# Interface mutations in a nanobody designed against a DUF5615 protein

The starting design is a 115-residue nanobody (VHH) modelled against a DUF5615 domain-containing protein from Cyanobacteriota.

Target sequence: MSAIRLYIDEDSMDKDLIRALRARNVDVITVLETETEGQLDEEQLNLATSQNRVLYSHNIADFCQLHTEFIAEGKTHAGIALLSQDYSIGEQLRAILGLIATKTAEEMQNQLEFLSKYLRNG

Starting design: QVQLVESGGALVQPGGSLRLSCAASGFNFRYAYLRWYRQAPGKEREWVAGMIASINYTSYEDSVKGRFTISRDDARNTVYLQMNSLKPEDTAVYYCNVVERREYWGQGTQVTVSS

Structure prediction before any mutation:
């Protein structure tokens, strides 16, 4: 079973979060490192999927919509992890680590996860 | 602007039933994450139930599973919590919560289960 690797979308990047994740040996890449700024949400999801990375985003409504469209059209993705931007960096880190400790990359295939559950918030 | 208005809280006897409503506006109801929370006196607010309408996903806290049902009416932009077999420990203020990019909270509605 493979550990989750992350892709953080353009609107959810934070240097302190990325540093904290990498200090914990989480394999994470950002939109800036791919030079793909300004891409549509679908393009970001497809890029993350091509690299077998779970996409992390604060843009819950847009990625829920995109997930629904993918499933209806028979498309696949490597997983979507969602968390409101109203959580602190420490809370975001704890939620992401909770997902990684609980799920494998294979279990995330075509799945949409709300990470607030790892903060005792469902 | 997202607006959430809960209603339906009441005093009921143990074993009774109650349906809470949350009228919501200002977001795409189908794609948002819709949740109910509750807070009993002296306790932290706790998650009760949630749904992601677009993927037909529902989830419940263990102590309410089988007794509570979250549902929605897309035409009325309303989310519901049907509560059956109510117990005194269900006494709390119940909050509607919607997550798009940010979390939005209603003002809460009081449910009291007491003989």
């Amino acid at each position: 079973m493979s550990a989750i690797r992350l892709y953080i979308d353009e609107d959810s990047m934070d240097k302190d979060l990325i540093r904290a994740l990498r200090a914990r040996n989480v394999d994470v890449i950002t939109v800036l490192e791919t030079e793909t700024e300004g891409q549509l949400d679908e393009e970001q999801l497809n890029l993350a999927t091509s690299q077998n990375r779970v996409l992390y985003s604060h843009n819950i409504a847009d990625f829920c919509q995109l997930h629904t469209e993918f499933i209806a059209e028979g498309k696949t993705h490597a997983g979507i992890a969602l968390l409101s931007q109203d959580y602190s960096i420490g809370e975001q880190l704890r939620a992401i680590l909770g997902l990684i400790a609980t799920k494998t990359a294979e279990e995330m295939q075509n799945q949409l996860e709300f990470l607030s559950k790892y903060l005792r918030n469902g | 602007q997202v607006q959430l208005v809960e209603s339906g809280g009441a005093l009921v006897q143990p074993g009774g039933s109650l349906r809470l409503s949350c009228a919501a506006s200002g977001f795409n109801f189908r794609y948002a994450y819709l949740r109910w929370y509750r807070q009993a006196p002296g306790k932290e607010r706790e998650w009760v139930a949630g749904m992601i309408a677009s993927i037909n996903y529902t989830s419940y806290e263990d102590s309410v599973k089988g007794r509570f049902t979250i549902s929605r009416d897309d035409a009325r932009n309303t989310v519901y919590l049907q509560m059956n077999s109510l117990k005194p420990e269900d006494t709390a203020v119940y909050y509607c919560n919607v997550v798009e990019r940010r979390e939005y909270w209603g003002q809460g509605t009081q449910v009291t289960v007491s003989s």

Residues are numbered sequentially along each chain, not by an antibody scheme. All structures and binding changes described here are computational predictions rather than observations.

The binder's CDR3, from V99 to E103, lies against target D11, H58, I60 and the loop from S84 to Y87. Binder Y31 and S54 meet the target helix bearing Q65 and T68, while binder Y33 and I52 rest on target F114, in a strand. Binder R35 and the framework residues Y37 and W47 hold the target's C-terminal tail around N121.

## Trial 1: Y31W and V99L

Binder Y31 in CDR1, which touches target Q65, becomes tryptophan, and V99 in CDR3, which touches target I60, becomes leucine. The variant ranks far worse than the starting design and has no reliable pose. Both side chains grow, so crowding is plausible, but neither can be singled out.

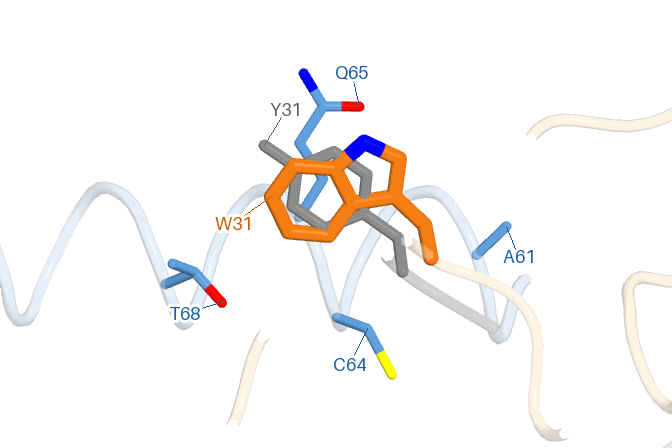
Y31W beside target A61, C64, Q65 and T68, with the old side chain gray, the new one orange and target residues blue. Here and below, any dashes link polar atoms that lie close in one sampled model; the discussion ignores those that don't recur across predictions.

## Trial 2: V99L and R102S

Leucine again replaces V99 beside target I60, and serine replaces R102, which lies against target Q85 and forms a salt bridge with D86. The pair is predicted to be strongly deleterious, leaving the binder's placement uncertain. The recurrence of V99L casts suspicion on it, although losing the salt bridge could also be responsible.

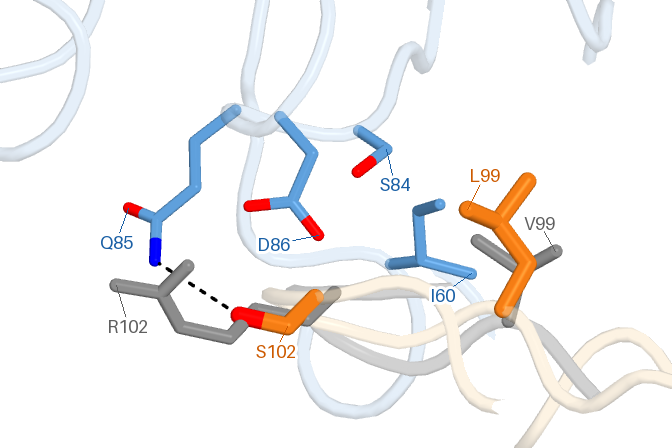
R102S and V99L with target I60, S84, Q85 and D86.

## Trial 3: R102H and E103D

R102, the partner of target D86, becomes histidine. E103, which hydrogen-bonds to target Y87 through its side chain and to S84 and D86 through its backbone, shortens to aspartate. This design ranks better and becomes the running best.

H102 stays against target Q85 and D86, with a hydrogen bond replacing the salt bridge. D103 bonds to target S84, but loses Y87 and sits near the like-charged D86. Binder R101 gains a salt bridge with target D11, which may offset these costs; the contribution of each mutation is unresolved.

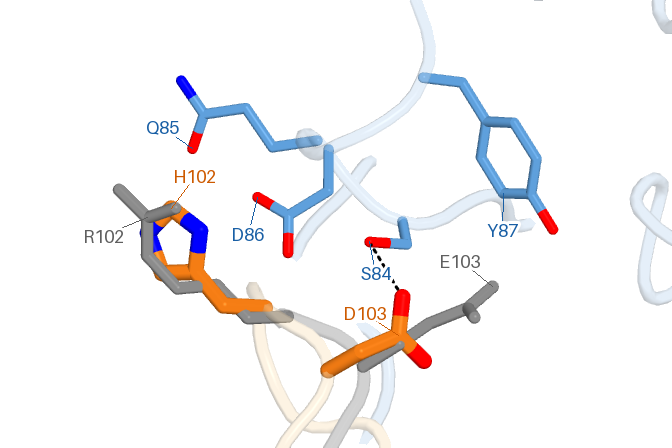
E103D and R102H with target S84, Q85, D86 and Y87.

## Trial 4: Y31K

Lysine replaces Y31, which in the running best touches target Q65 and T68. The result is expected to be a much weaker binder, and no dependable complex emerges. A flexible, charged chain probably cannot reproduce the broad contact of tyrosine with this helix.

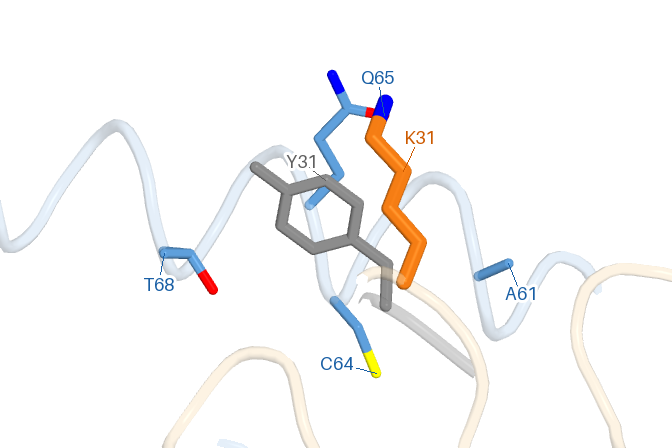
Y31K overlaid on the earlier design's pose, with target A61, C64, Q65 and T68.

## Trial 5: Y57W and H102Y

Y57 in CDR2, which has no consistent target contact, becomes tryptophan, while H102, against target Q85 and D86, becomes tyrosine. Together they are expected to hurt considerably, and the binding geometry is unresolved. Tyrosine may fit poorly beside target D86, but an effect of the tryptophan cannot be excluded.

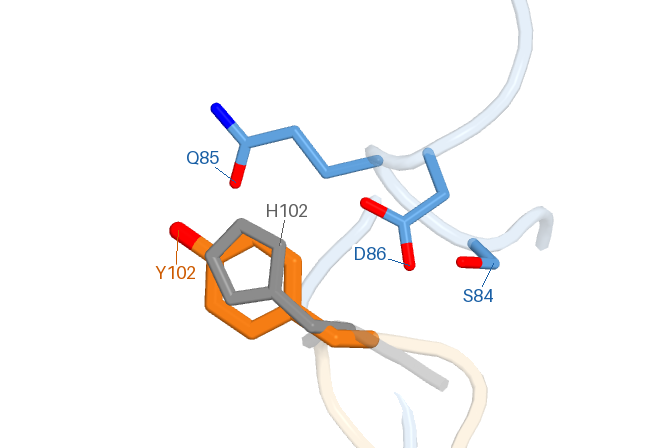
H102Y with target S84, Q85 and D86.

## Trial 6: I52V

I52 in CDR2 rests on target F114, and valine shortens it by one carbon. The mutation is predicted to be beneficial and is carried forward. V52 keeps target F114 and also touches C64, while binder Y31 loses target T68. The smaller branched side chain may let CDR2 settle more closely between strand and helix.

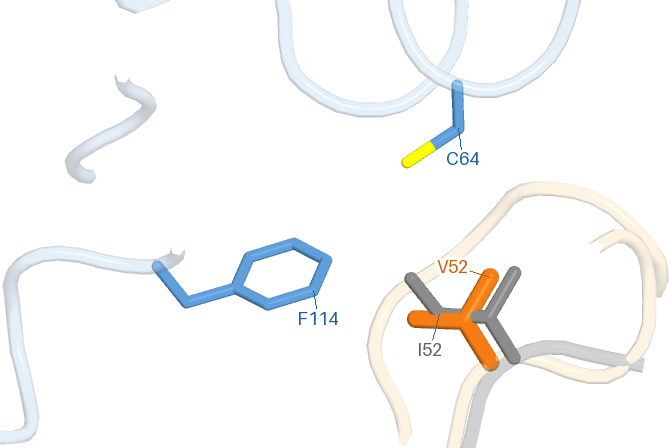
I52V with target C64 and F114.

## Trial 7: R35H and R101T

R35 in CDR1, hydrogen-bonded to the backbone of target N121, becomes histidine. R101, which touches target H58 and bonds to D11, S84 and Q85, becomes threonine. The variant ranks far worse than the running best and cannot be placed reliably. Both replacements lack arginine's reach, so either could break the polar network.

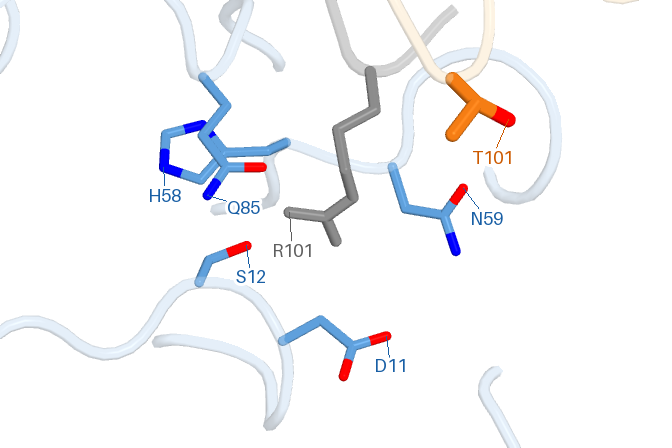
R101T overlaid on the earlier design's pose, with target D11, S12, H58, N59 and Q85.

## Trial 8: R35I and E100Y

Isoleucine replaces R35 at the target's tail, and tyrosine replaces E100 in CDR3, which touches target A61 and pairs backbone to backbone with I60. Much weaker binding is expected, with no settled pose. Isoleucine cannot supply the side-chain hydrogen bond to target N121, and tyrosine may crowd the helix, but the effects are inseparable.

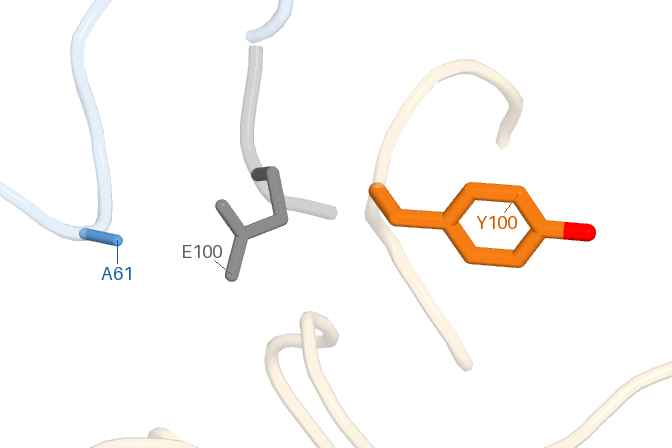
E100Y with target A61.

## Trial 9: Y33H and E100Q

Y33 in CDR1, which lies on target F114 and bonds to the backbone of G122, becomes histidine. E100, beside target I60 and A61, becomes glutamine. The combination is predicted to be highly deleterious and yields no trustworthy complex. A smaller ring may fail to span strand and tail, or the charge at position 100 may matter.

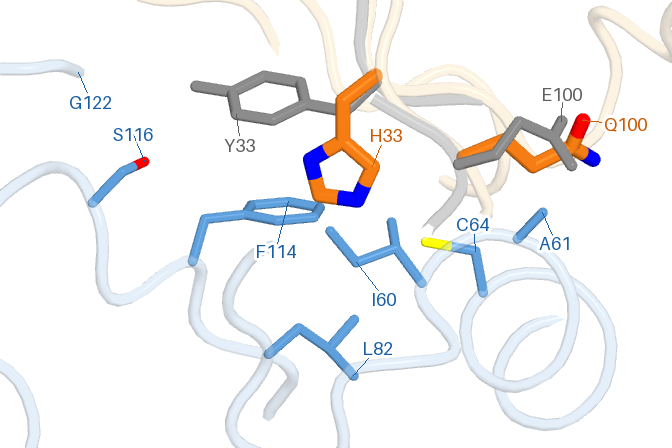
Y33H and E100Q overlaid on the earlier design's pose, with target residues including I60, A61, F114 and G122.

## Trial 10: E100R

Arginine reverses the charge of E100, next to target I60 and A61. The design ranks worse than the running best. R100 only grazes target H58 and I60, and the backbone hydrogen bond is gone. Binder Y31 loses target A61, while binder S54 gains packing against target T68. Since glutamate had no salt bridge to the target, the cost may come from a displaced loop backbone.

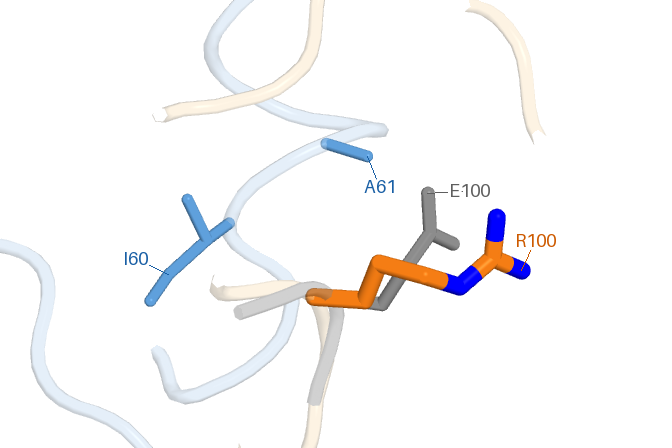
E100R with target I60 and A61.

## Trial 11: Y31H and S54Q

Y31, now against target A61, C64 and Q65, becomes histidine, and S54 in CDR2, hydrogen-bonded to target T68, becomes glutamine. These mutations are expected to hurt severely, and the pose becomes uncertain. Histidine may cover too little of the helix, or glutamine may be too long for the bond that serine makes.

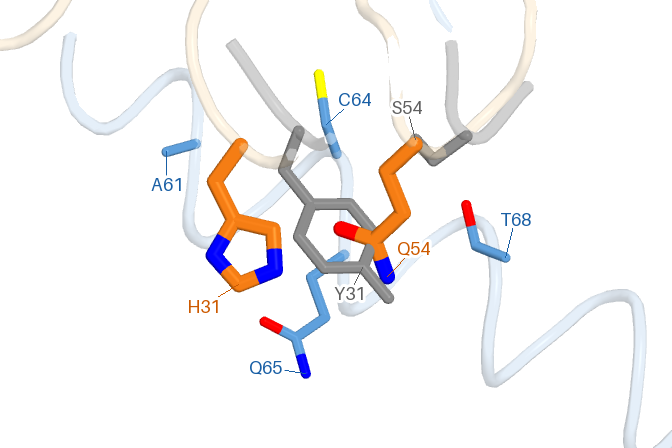
Y31H and S54Q with target A61, C64, Q65 and T68.

## Trial 12: Y33I and D103K

Isoleucine replaces Y33, which links target F114 and G122, and lysine replaces D103, which bonds to target S84 near D86. The variant ranks far worse, without a credible docking arrangement. Lysine might seem suited to the acidic target D86, but any such advantage appears outweighed, perhaps by loss of the tyrosine's ring and hydroxyl or of the bond to target S84.

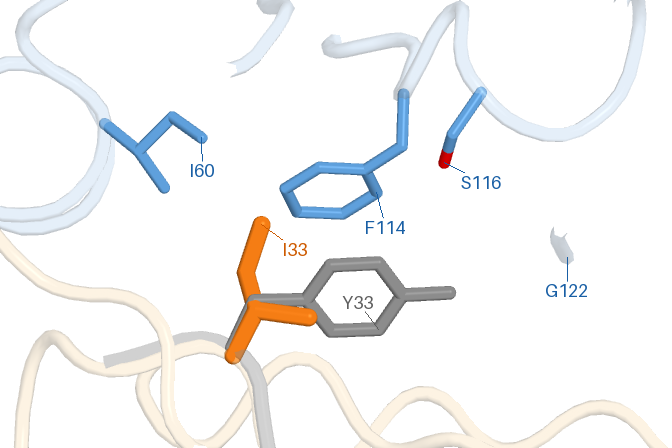
Y33I overlaid on the earlier design's pose, with target I60, F114, S116 and G122.

## Trial 13: E100I and H102T

E100, at target I60 and A61, becomes isoleucine, and H102, at target Q85 and D86, becomes threonine. This is expected to be a far weaker binder, and its contacts cannot be assigned. Both new residues are β-branched and might distort a loop that binds extensively through its backbone.

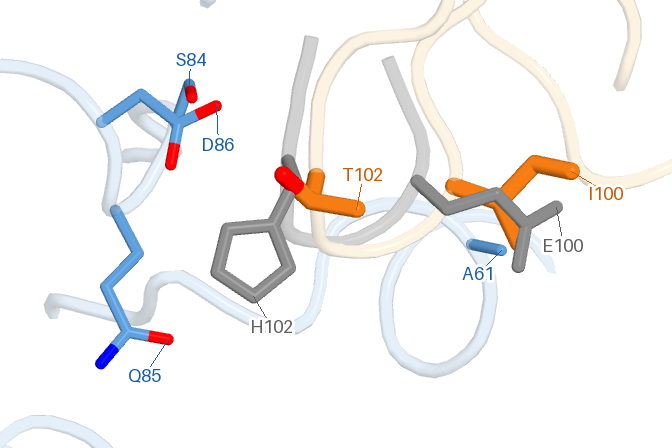
E100I and H102T overlaid on the earlier design's pose, with target A61, S84, Q85 and D86.

## Trial 14: I55Q and R101Y

I55 in CDR2, touching target F114, becomes glutamine, and R101, set among target D11, H58 and Q85, becomes tyrosine. The predicted effect is strongly deleterious, with no well-defined complex. Glutamine may weaken a hydrophobic contact, and a rigid ring is unlikely to mimic arginine's hydrogen bonding; either could account for the result.

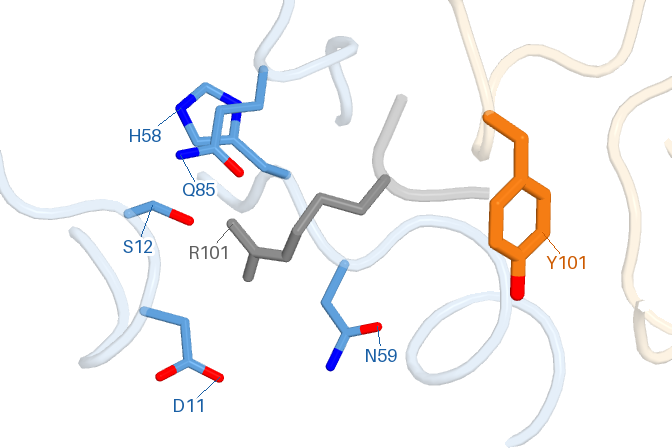
R101Y overlaid on the earlier design's pose, with target D11, S12, H58, N59 and Q85.

## Trial 15: V99T and D103E

V99, against target I60 and S84, becomes the similarly shaped but polar threonine. D103, bonded to target S84 and close to D86, returns to glutamate. The pair is expected to help and joins the running best.

T99 touches only target I60. E103 regains the hydrogen bond to target Y87 and avoids the close like-charge approach to D86, while binder I55 picks up target H67. Glutamate's extra length offers a likely explanation, although threonine may contribute too.

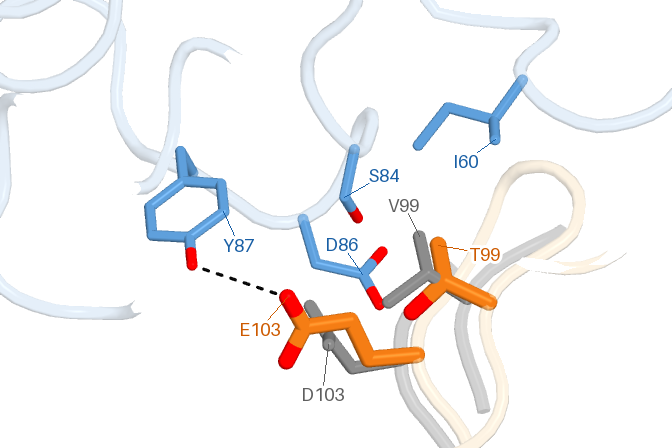
D103E and V99T with target I60, S84, D86 and Y87.

## Trial 16: Y31R

Arginine replaces Y31, which covers target A61, C64 and Q65. The design ranks far worse, and no reliable pose is found. As with lysine, a long cationic chain seems a poor substitute for tyrosine on this patch of uncharged residues.

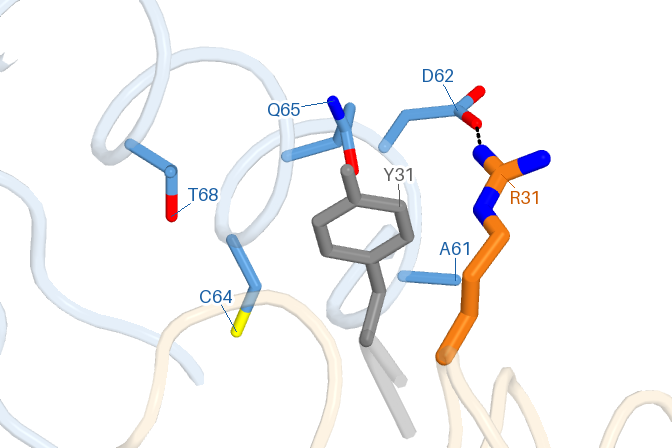
Y31R with target A61, D62, C64, Q65 and T68.

## Trial 17: H102R

H102, which touches target Q85 and hydrogen-bonds to D86, returns to arginine. The mutation is predicted to be beneficial and is kept. R102 restores the salt bridge with target D86, and binder E103 gains a hydrogen bond to target S84. Meanwhile T99 loses target I60, and R101 loses its backbone bond to target S84. Charge pairing probably drives the gain, which suggests that histidine need not have been the useful mutation in trial 3.

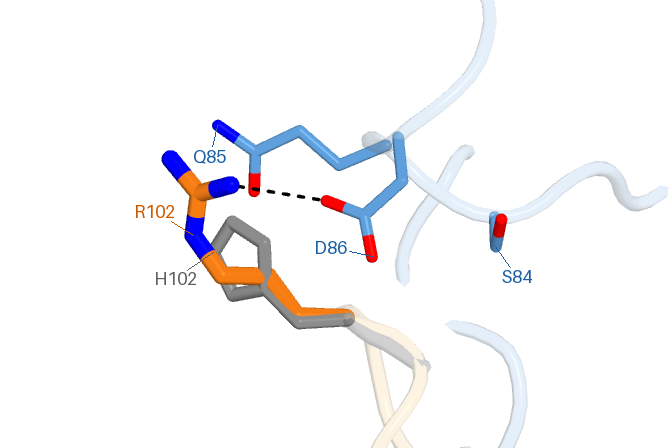
H102R with target S84, Q85 and D86.

## The resulting design

The best design overall comes from trial 17: QVQLVESGGALVQPGGSLRLSCAASGFNFRYAYLRWYRQAPGKEREWVAGMVASINYTSYEDSVKGRFTISRDDARNTVYLQMNSLKPEDTAVYYCNVTERREYWGQGTQVTVSS

It ranks far better than the start and has a confidently predicted interface. Because positions 102 and 103 revert, it differs from the start only by I52V and V99T. Of these, only I52V is tested alone, and the contacts do not explain what T99 adds.

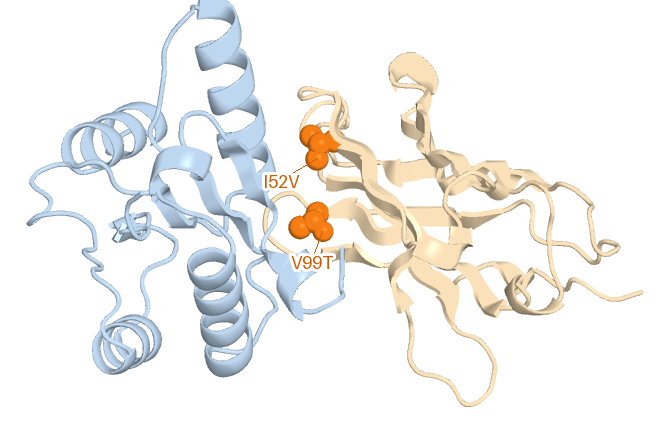
The whole final complex, with the target pale blue, the binder pale orange and the side chains changed by I52V and V99T as orange spheres.

## What the target wants from a binder

The predictions favor a polar CDR3 that engages the target through both backbone and side chains. Glutamate at 100 bonds through its backbone to target I60 and A61, and arginine at 101 reaches target D11, H58, N59 and Q85. Arginine at 102 complements target D86, while glutamate at 103 bonds to target S84 and Y87.

Around target F114 and the adjacent helix, they favor aromatic and compact hydrophobic side chains: tyrosines at 31, 33 and 57, valine at 52 and isoleucine at 55, with serine at 54 bonding to target T68. Binder R35, Y37 and W47 secure the target's tail, although the two framework residues are never varied.

The clearest mutations to avoid are lysine or arginine at 31 and arginine at 100, each predicted to be deleterious alone. Leucine at 99, other rings at 31, and replacements of Y33, R35 or R101 also appear unfavorable, but that evidence comes only from paired mutations.